# Designing a minibinder against a bacterial DUF86 protein

The target is a DUF86 domain-containing protein from bacteria. The site on it centers on a helical stretch and the loop that follows, with further contributions from neighboring helices and the start of the chain.

Target sequence: MSKEAYNKIISKLQKLDEYIKYLKEVQKINKNQFVEDYHFFGLAERYLQLSIEILLDVGKLLIVIKGLKRPEENQEIFSALCDEKIISEKLADNLMGIANFRNILVHDYEKIDREIVYEKLRDNLEDFENFRKEIVGYVNKHI

The starting design is a minibinder of 76 residues: HEDSGMSREERRERIILLIRLIIQAIRLIRTILEEMEEHADEDDEDSEEWRRIYEDTLEDLIRFIIDAIREIRRLL

A model of the two together, with the target as the first chain:
Amino acid sequence: MSKEAYNKIISKLQKLDEYIKYLKEVQKINKNQFVEDYHFFGLAERYLQLSIEILLDVGKLLIVIKGLKRPEENQEIFSALCDEKIISEKLADNLMGIANFRNILVHDYEKIDREIVYEKLRDNLEDFENFRKEIVGYVNKHI
Amino acid sequence: HEDSGMSREERRERIILLIRLIIQAIRLIRTILEEMEEHADEDDEDSEEWRRIYEDTLEDLIRFIIDAIREIRRLL
Repeated sequence: MSKEAYNKIISKLQKLDEYIKYLKEVQKINKNQFVEDYHFFGLAERYLQLSIEILLDVGKLLIVIKGLKRPEENQEIFSALCDEKIISEKLADNLMGIANFRNILVHDYEKIDREIVYEKLRDNLEDFENFRKEIVGYVNKHI
Repeated sequence: HEDSGMSREERRERIILLIRLIIQAIRLIRTILEEMEEHADEDDEDSEEWRRIYEDTLEDLIRFIIDAIREIRRLL
């Protein structure tokens, strides 16, 4: 059981690294080019969505394999991980609201403010890297 | 069956560990089934993703229990 869960988590985190690589290249684009060029905006939206989905999927899998109660809302996944000392309080706080942002990207794309996408790219990319680091540290120690 | 090269004490300790792990797996299966039943009427995208993860984990746990029982039988 733990070997199977470990492999699934590591595989997902490898995909996260790939998405982070692409997002870092988009991050080099100045704000005006980002907002006005649909190619850069669309790339950022897609890879942000995919990255957040990995964070949620890894969180869900950890909740299930540890026998924890399913959170009422997906935005509570990271606080549940923090309560179990899987991720730091700082990281959980920084990821507050990221599930709701993903829901906007998927279900309400006509209302997406391109400047908000730029801000998320600028501000949350380090959080994705830290999530990977903290999850790898946890599963290597405990799984 | 097989001569593992393990001492009698090491074999006993491994069997005890396997039994404990089987009990833990059964408890987790029970928890998963309770969570799936609690959310059985939900059909949105998030509930389907949770259900897939629960189902995959159930399959992994059942396979683990079968393999662990086989290992215990080999060590007896």

All structures and binding outcomes described here come from computation, not from measurement.

On the target, the helical stretch presents nonpolar L61, I63, V64 and I65 beside charged D57 and K60, and the loop runs from G67 to P71. Around them lie N74, I77, R102 and H107, along with N-terminal residues such as E4, A5 and K8. The binder meets this surface with two helices, the first mainly along the loop and the second across the nonpolar patch. In each round, a script makes one or more replacements in the template, meaning the leading design at that point, and the variant is compared with it.

Round 1. T57->W + L61->I, both in the binder's second helix, is strongly disfavored by the calculation. In the template, T57 rests against the target's V64, and the binder's L61 touches the target's M1. The variant yields no reliable model of the complex, so its contacts are unknown. Tryptophan is far larger than threonine and may not fit beside V64, though the accompanying isoleucine could also contribute. The starting design remains the template.

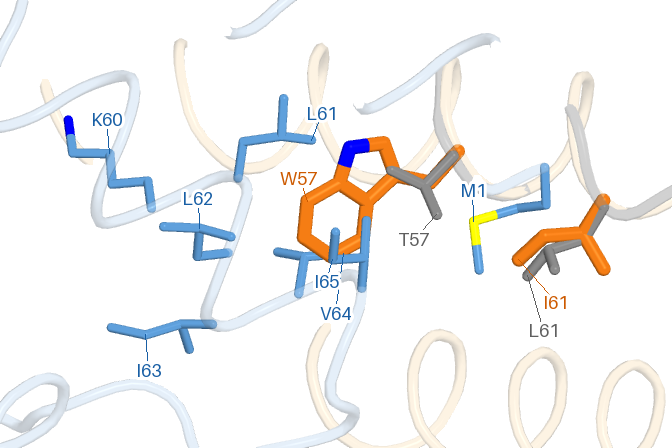
T57->W + L61->I overlaid on the template's pose near target M1 and K60 through I65, with old side chains in gray, new ones in orange and target residues in blue. The close-ups each come from a single predicted structure, whose polar contacts are dashed; some don't hold up in repeat predictions, and the text doesn't count them.

Round 2. E35->W + I53->Y scores far below the template. E35, in the first helix, lies along the target's K69, forms a salt bridge with it and hydrogen bonds to the backbone of target R70. I53, in the second helix, nestles among target K60, L61 and V64. With bulky aromatic rings at both positions, the binder can no longer be placed with confidence. Lost polar contacts or crowding could be responsible, and neither replacement is kept.

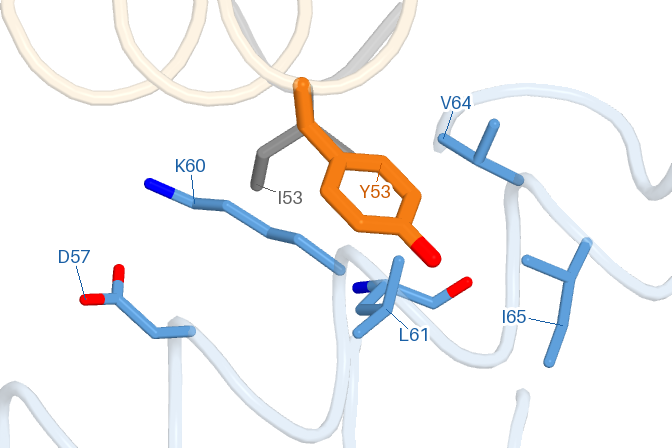
I53->Y superimposed on the template's pose, with target D57, K60, L61, V64 and I65.

Round 3. E35->F + T57->V is predicted to bind more tightly. F35 gives up the glutamate's salt bridge and hydrogen bond, and instead spreads over G67, L68 and K69 of the target loop. A flat ring suits such a surface, since glycine leaves the backbone exposed and lysine has a long hydrocarbon stem. V57 keeps the contact with target V64 while trading threonine's hydroxyl for a methyl group, a natural match for a nonpolar neighbor. The binder's D56 also gains a salt bridge with target K8. The credit cannot be divided between the two replacements, and both enter the template.

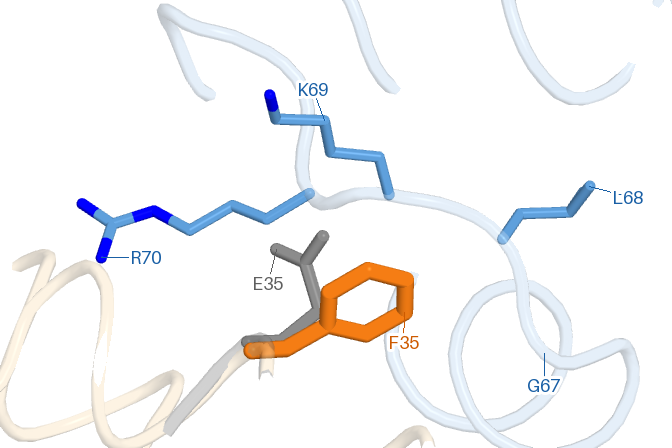
E35->F beside target G67, L68, K69 and R70.

Round 4. L28->Q + I53->Y underperforms in silico by a wide margin and is dropped. L28, in the first helix, makes a hydrophobic contact with the target's I65, which polar glutamine is poorly suited to reproduce. Tyrosine again takes the place of the isoleucine lying against target K60, L61 and V64. No trustworthy binding arrangement emerges. Suspicion falls on the tyrosine shared with round 2, but it has had a companion replacement both times.

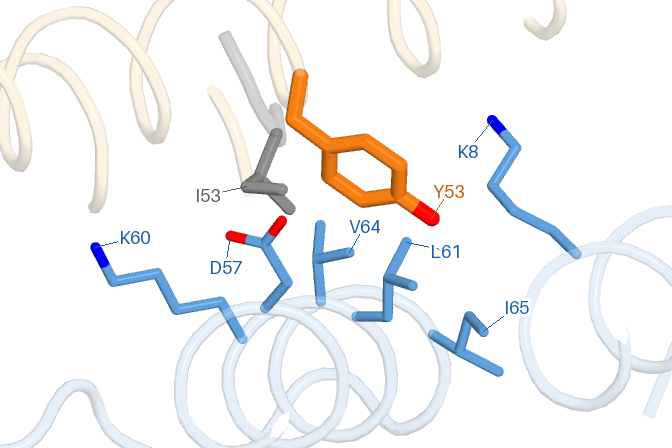
I53->Y with target K8, D57, K60, L61, V64 and I65.

Round 5. F35->M scores about level with the template. Where phenylalanine covers target G67, L68 and K69, methionine touches only K69, while the binder's V57 picks up a contact with target I65. An aromatic ring therefore seems optional at position 35, where a flexible nonpolar chain serves about as well. The template keeps F35.

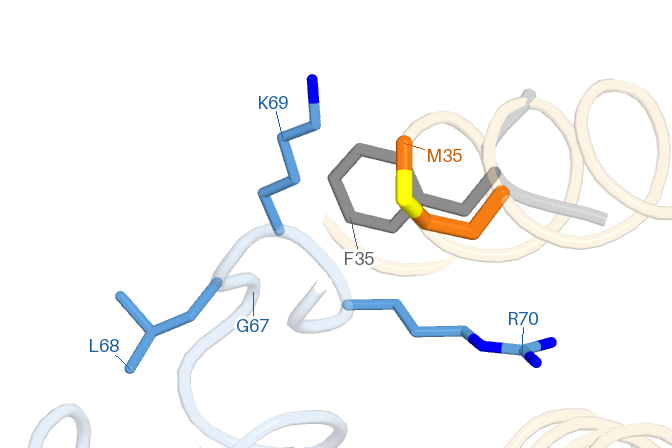
F35->M next to the target loop from G67 to R70.

Round 6. I53->F is computed to be highly unfavorable. The isoleucine's fit against target K60, L61 and V64 gives way to a complex too uncertain to interpret. This time the replacement stands alone, and phenylalanine has no hydroxyl to blame. Together with the two tyrosine variants, it suggests that this spot accommodates a compact, branched side chain but not a rigid aromatic ring. I53 stays.

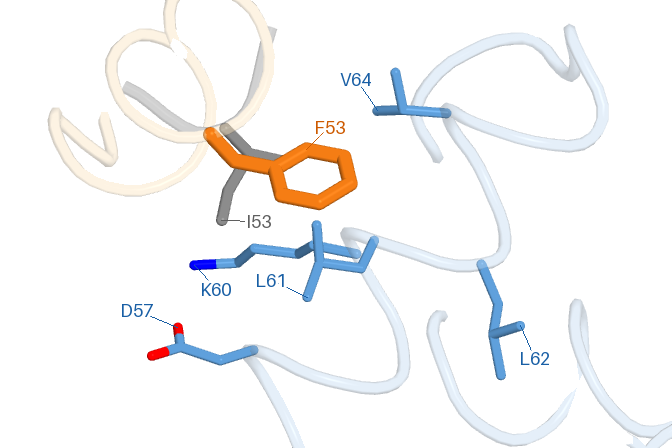
I53->F laid over the template's pose, among target D57, K60, L61, L62 and V64.

Round 7. R63->Y is neither favored nor disfavored by the calculation. At this position in the binder's second helix, neither arginine nor tyrosine makes a lasting contact with the target. The binder's D56 gains some packing against target K8, with no evident benefit, and the template is unchanged.

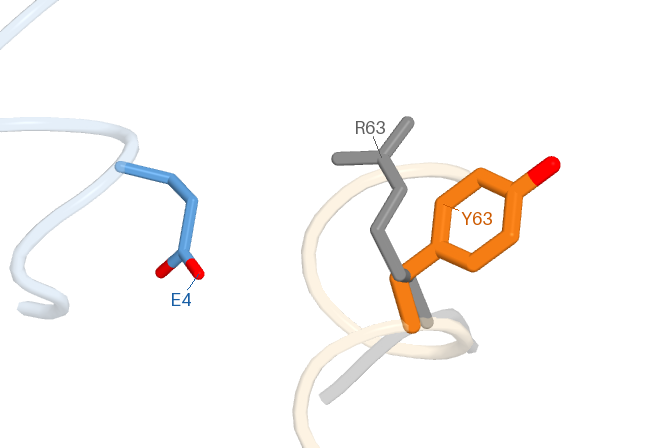
The binder's R63->Y, shown with target E4.

Round 8. R63->T likewise performs on a par with the template. The small threonine engages the target no more than the arginine does, and the binder's D56 again settles against target K8. Three quite different side chains give similar results here, as might be expected when none is part of the interface. The binder retains R63.

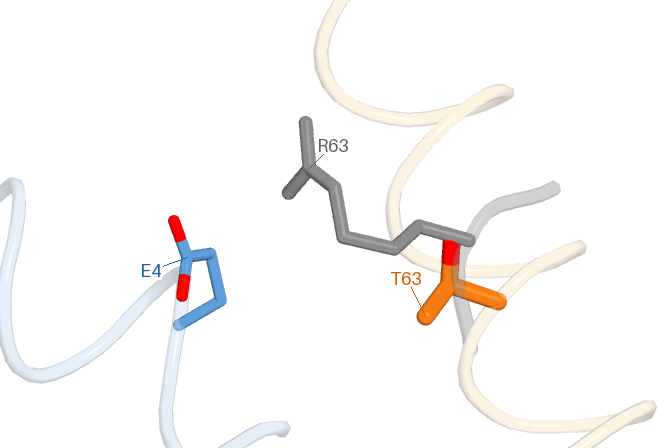
The binder's R63->T, shown with target E4.

Round 9. W50->T is predicted to bind much more weakly. W50 is the hub of the second helix, touching target K60, I63, V64, R70, P71 and I77 and hydrogen bonding to N74. Its indole offers both a broad nonpolar face and an NH donor. Threonine holds none of these contacts, and the binder shifts to a different pose. The tryptophan appears to anchor the whole arrangement, and it remains in the template.

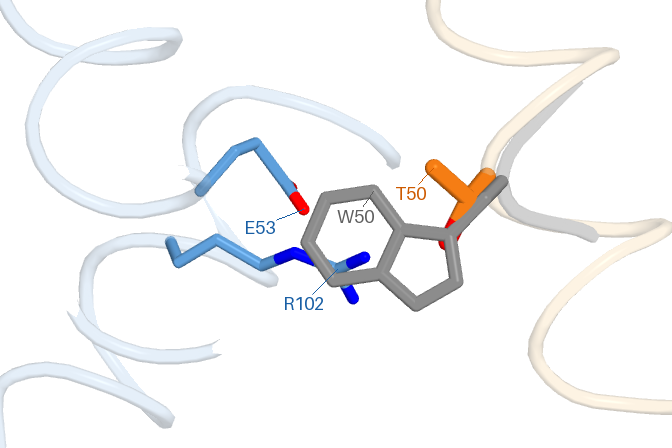
W50->T with the template binder overlaid on the variant's pose, near target E53 and R102.

Round 10. E38->N + E45->K scores well below the template. E38, in the first helix, forms a salt bridge with the target's K69. E45, in the second, pairs with target R102 and hydrogen bonds to H107. Neither new side chain holds on to the target. Asparagine is shorter and uncharged, and lysine brings a positive charge toward an arginine, so either could account for the decline. Both glutamates are retained.

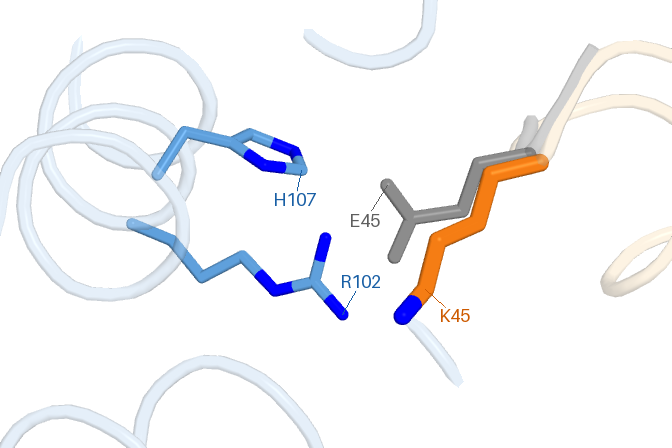
E45->K with target R102 and H107.

Round 11. E45->D + V57->L looks conservative but is heavily disfavored by the calculation. Aspartate, one carbon shorter than glutamate, loses the salt bridge to target R102 and only grazes H107. L57 leaves target V64 for A5 and K8. Other contacts rearrange too: the binder's T31, I32 and F35 lose target G67, V64 and K69 respectively, while its F35, I53 and F64 gain target V64, D57 and E4. Side-chain length probably matters at one or both replaced positions, even with charge and hydrophobicity preserved. The variant is set aside.

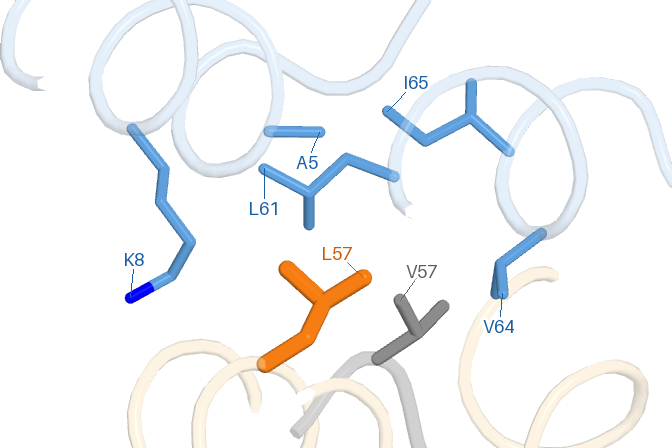
V57->L amid target A5, K8, L61, V64 and I65.

Round 12. R74->E outperforms the template in silico. Position 74 lies near the end of the binder's second helix, and neither residue there makes a persistent contact with the target. The only interface change is the loss of the salt bridge between binder D56 and target K8, so the contacts do not explain the gain. A more negative binder might suit this lysine- and arginine-rich site, but that is conjecture. E74 joins the template.

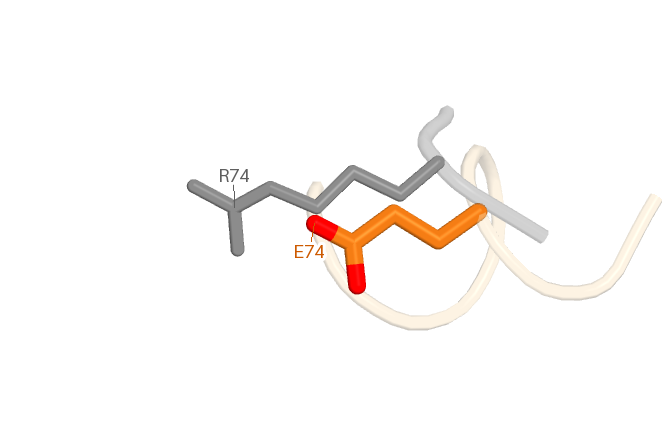
R74->E on the binder, with no target residue near enough to be drawn.

Round 13. D46->E leaves the predicted binding essentially unchanged. D46, early in the second helix, hydrogen bonds to the target's N74, whereas the longer glutamate simply leans against that residue. The salt bridge from binder D56 to target K8 also returns. These small differences may offset one another or count for little, and D46 stays.

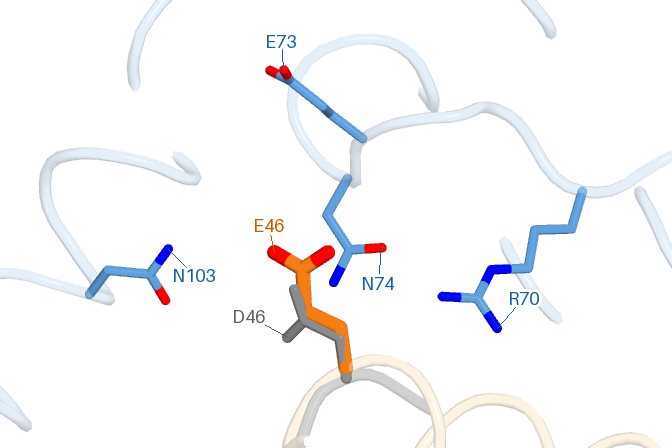
D46->E near target R70, E73, N74 and N103.

Round 14. E2->P + W50->H + D56->Q + D60->A falls far below the template in the calculation. In the template, the binder's E2 sits in a loop with no stable target contact, D56 just brushes target K8, and D60 forms a salt bridge with that lysine. The variant has no dependable binding pose. Given round 9, W50->H is the leading suspect, since histidine's smaller, more polar ring would struggle to cover the surface from target K60 to I77. The four effects cannot be separated, and none of the replacements is carried forward.

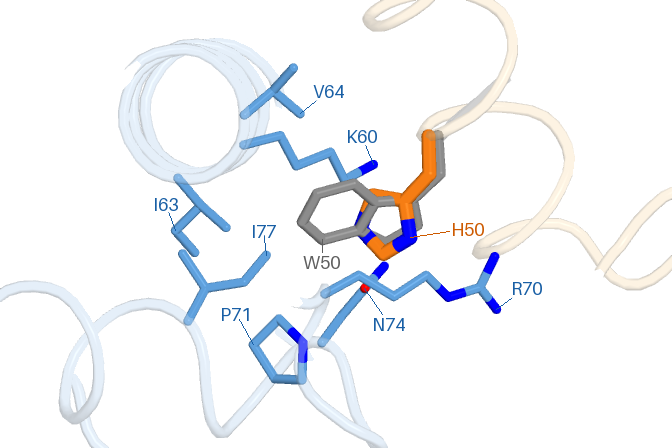
W50->H superimposed on the template's pose, with target K60, I63, V64, R70, P71, N74 and I77.

Round 15. D46->T + S47->D + W50->Y + V57->W is computed to be very unfavorable. All four original residues touch the target: D46 and S47 hydrogen bond to N74 and R70, W50 supplies the broad anchor, and V57 meets V64. The modelled complex is again too uncertain to show new contacts. Tyrosine may be an inadequate substitute for the indole, and tryptophan at 57 may crowd the interface, as suspected in round 1. No single cause is established, and the template stands.

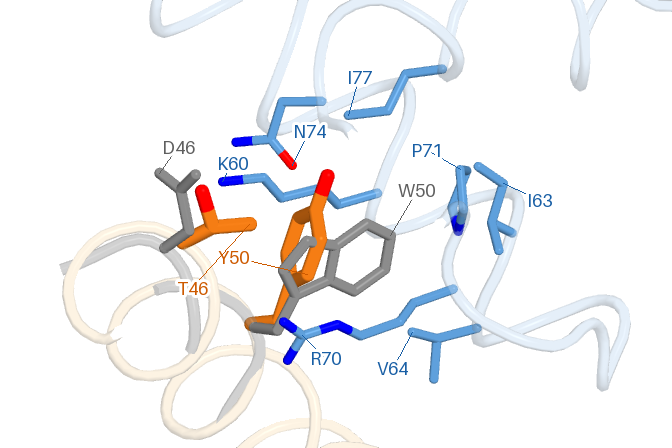
W50->Y + D46->T laid over the template's pose, with target K60, I63, V64, R70, P71, N74 and I77.

Round 16. L21->A + D41->G + D60->A + R63->I is favored by the calculation. Binder positions 21, in the first helix, and 41, in the connecting loop, stay out of regular contact with the target before and after. A60 exchanges the salt bridge with target K8 for close packing with E4 and A5, and the binder's I63 reaches target E4, which the arginine did not. Removing an aspartate near the acidic E4 may let this end of the helix sit more comfortably. The binder's E38, I53 and V57 also register contacts with target K69, D57 and I65 respectively, while T31 loses target G67. All four replacements enter the template, with the credit belonging to the set.

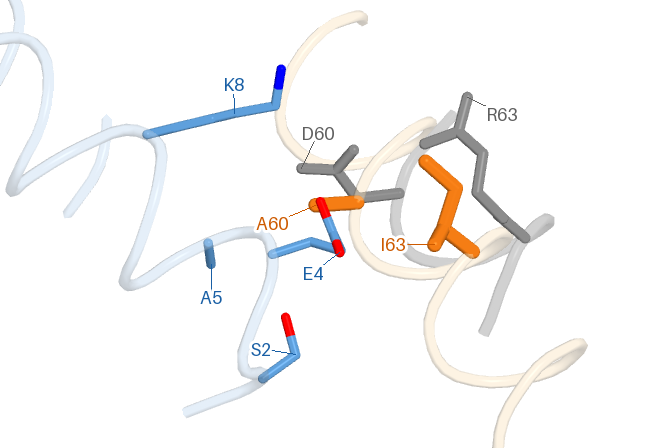
The binder's D60->A + R63->I alongside target S2, E4, A5 and K8.

The round 16 design is the best overall. It carries L21->A + E35->F + D41->G + T57->V + D60->A + R63->I + R74->E, has a confidently modelled interface, and is predicted to bind much more tightly than the starting design.

Final sequence: HEDSGMSREERRERIILLIRAIIQAIRLIRTILEFMEEHAGEDDEDSEEWRRIYEDVLEALIIFIIDAIREIRELL

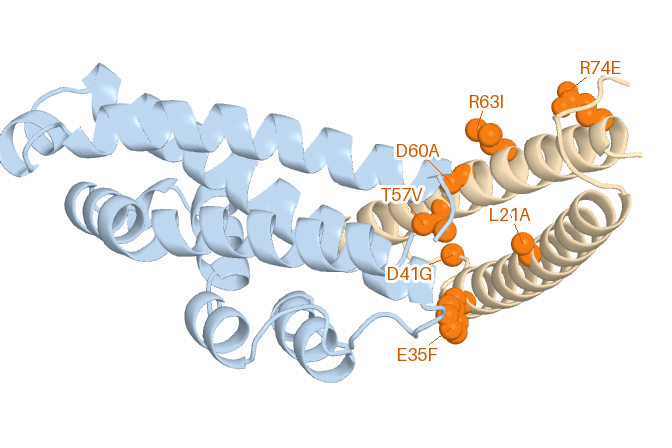
The whole final complex, with the target in pale blue, the binder in pale orange and side chains that differ from the start as orange spheres.

What does this target want from a binder? The predictions most clearly favor tryptophan at binder position 50, spanning the surface around target V64 and P71 and hydrogen bonding to N74, and isoleucine at 53, against target K60, L61 and V64. Single replacements at both positions are very costly. Around this core, the favored designs use aliphatic L28, I32 and V57 to cover target V64 and I65, and phenylalanine at 35 along the target loop, where methionine does about as well.

At the edges, the evidence comes from combined replacements. It favors full-length glutamates at binder positions 38 and 45, facing target K69 and R102, and nonpolar A60 and I63 near the target's first helix. Glutamate at binder position 74 is also favored, for reasons the interface does not reveal. The predictions argue against smaller residues at 50 and aromatic rings at 53. More tentatively, they discourage anything larger than valine at 57, and shortening or reversing the charge of the acidic side chain at 45.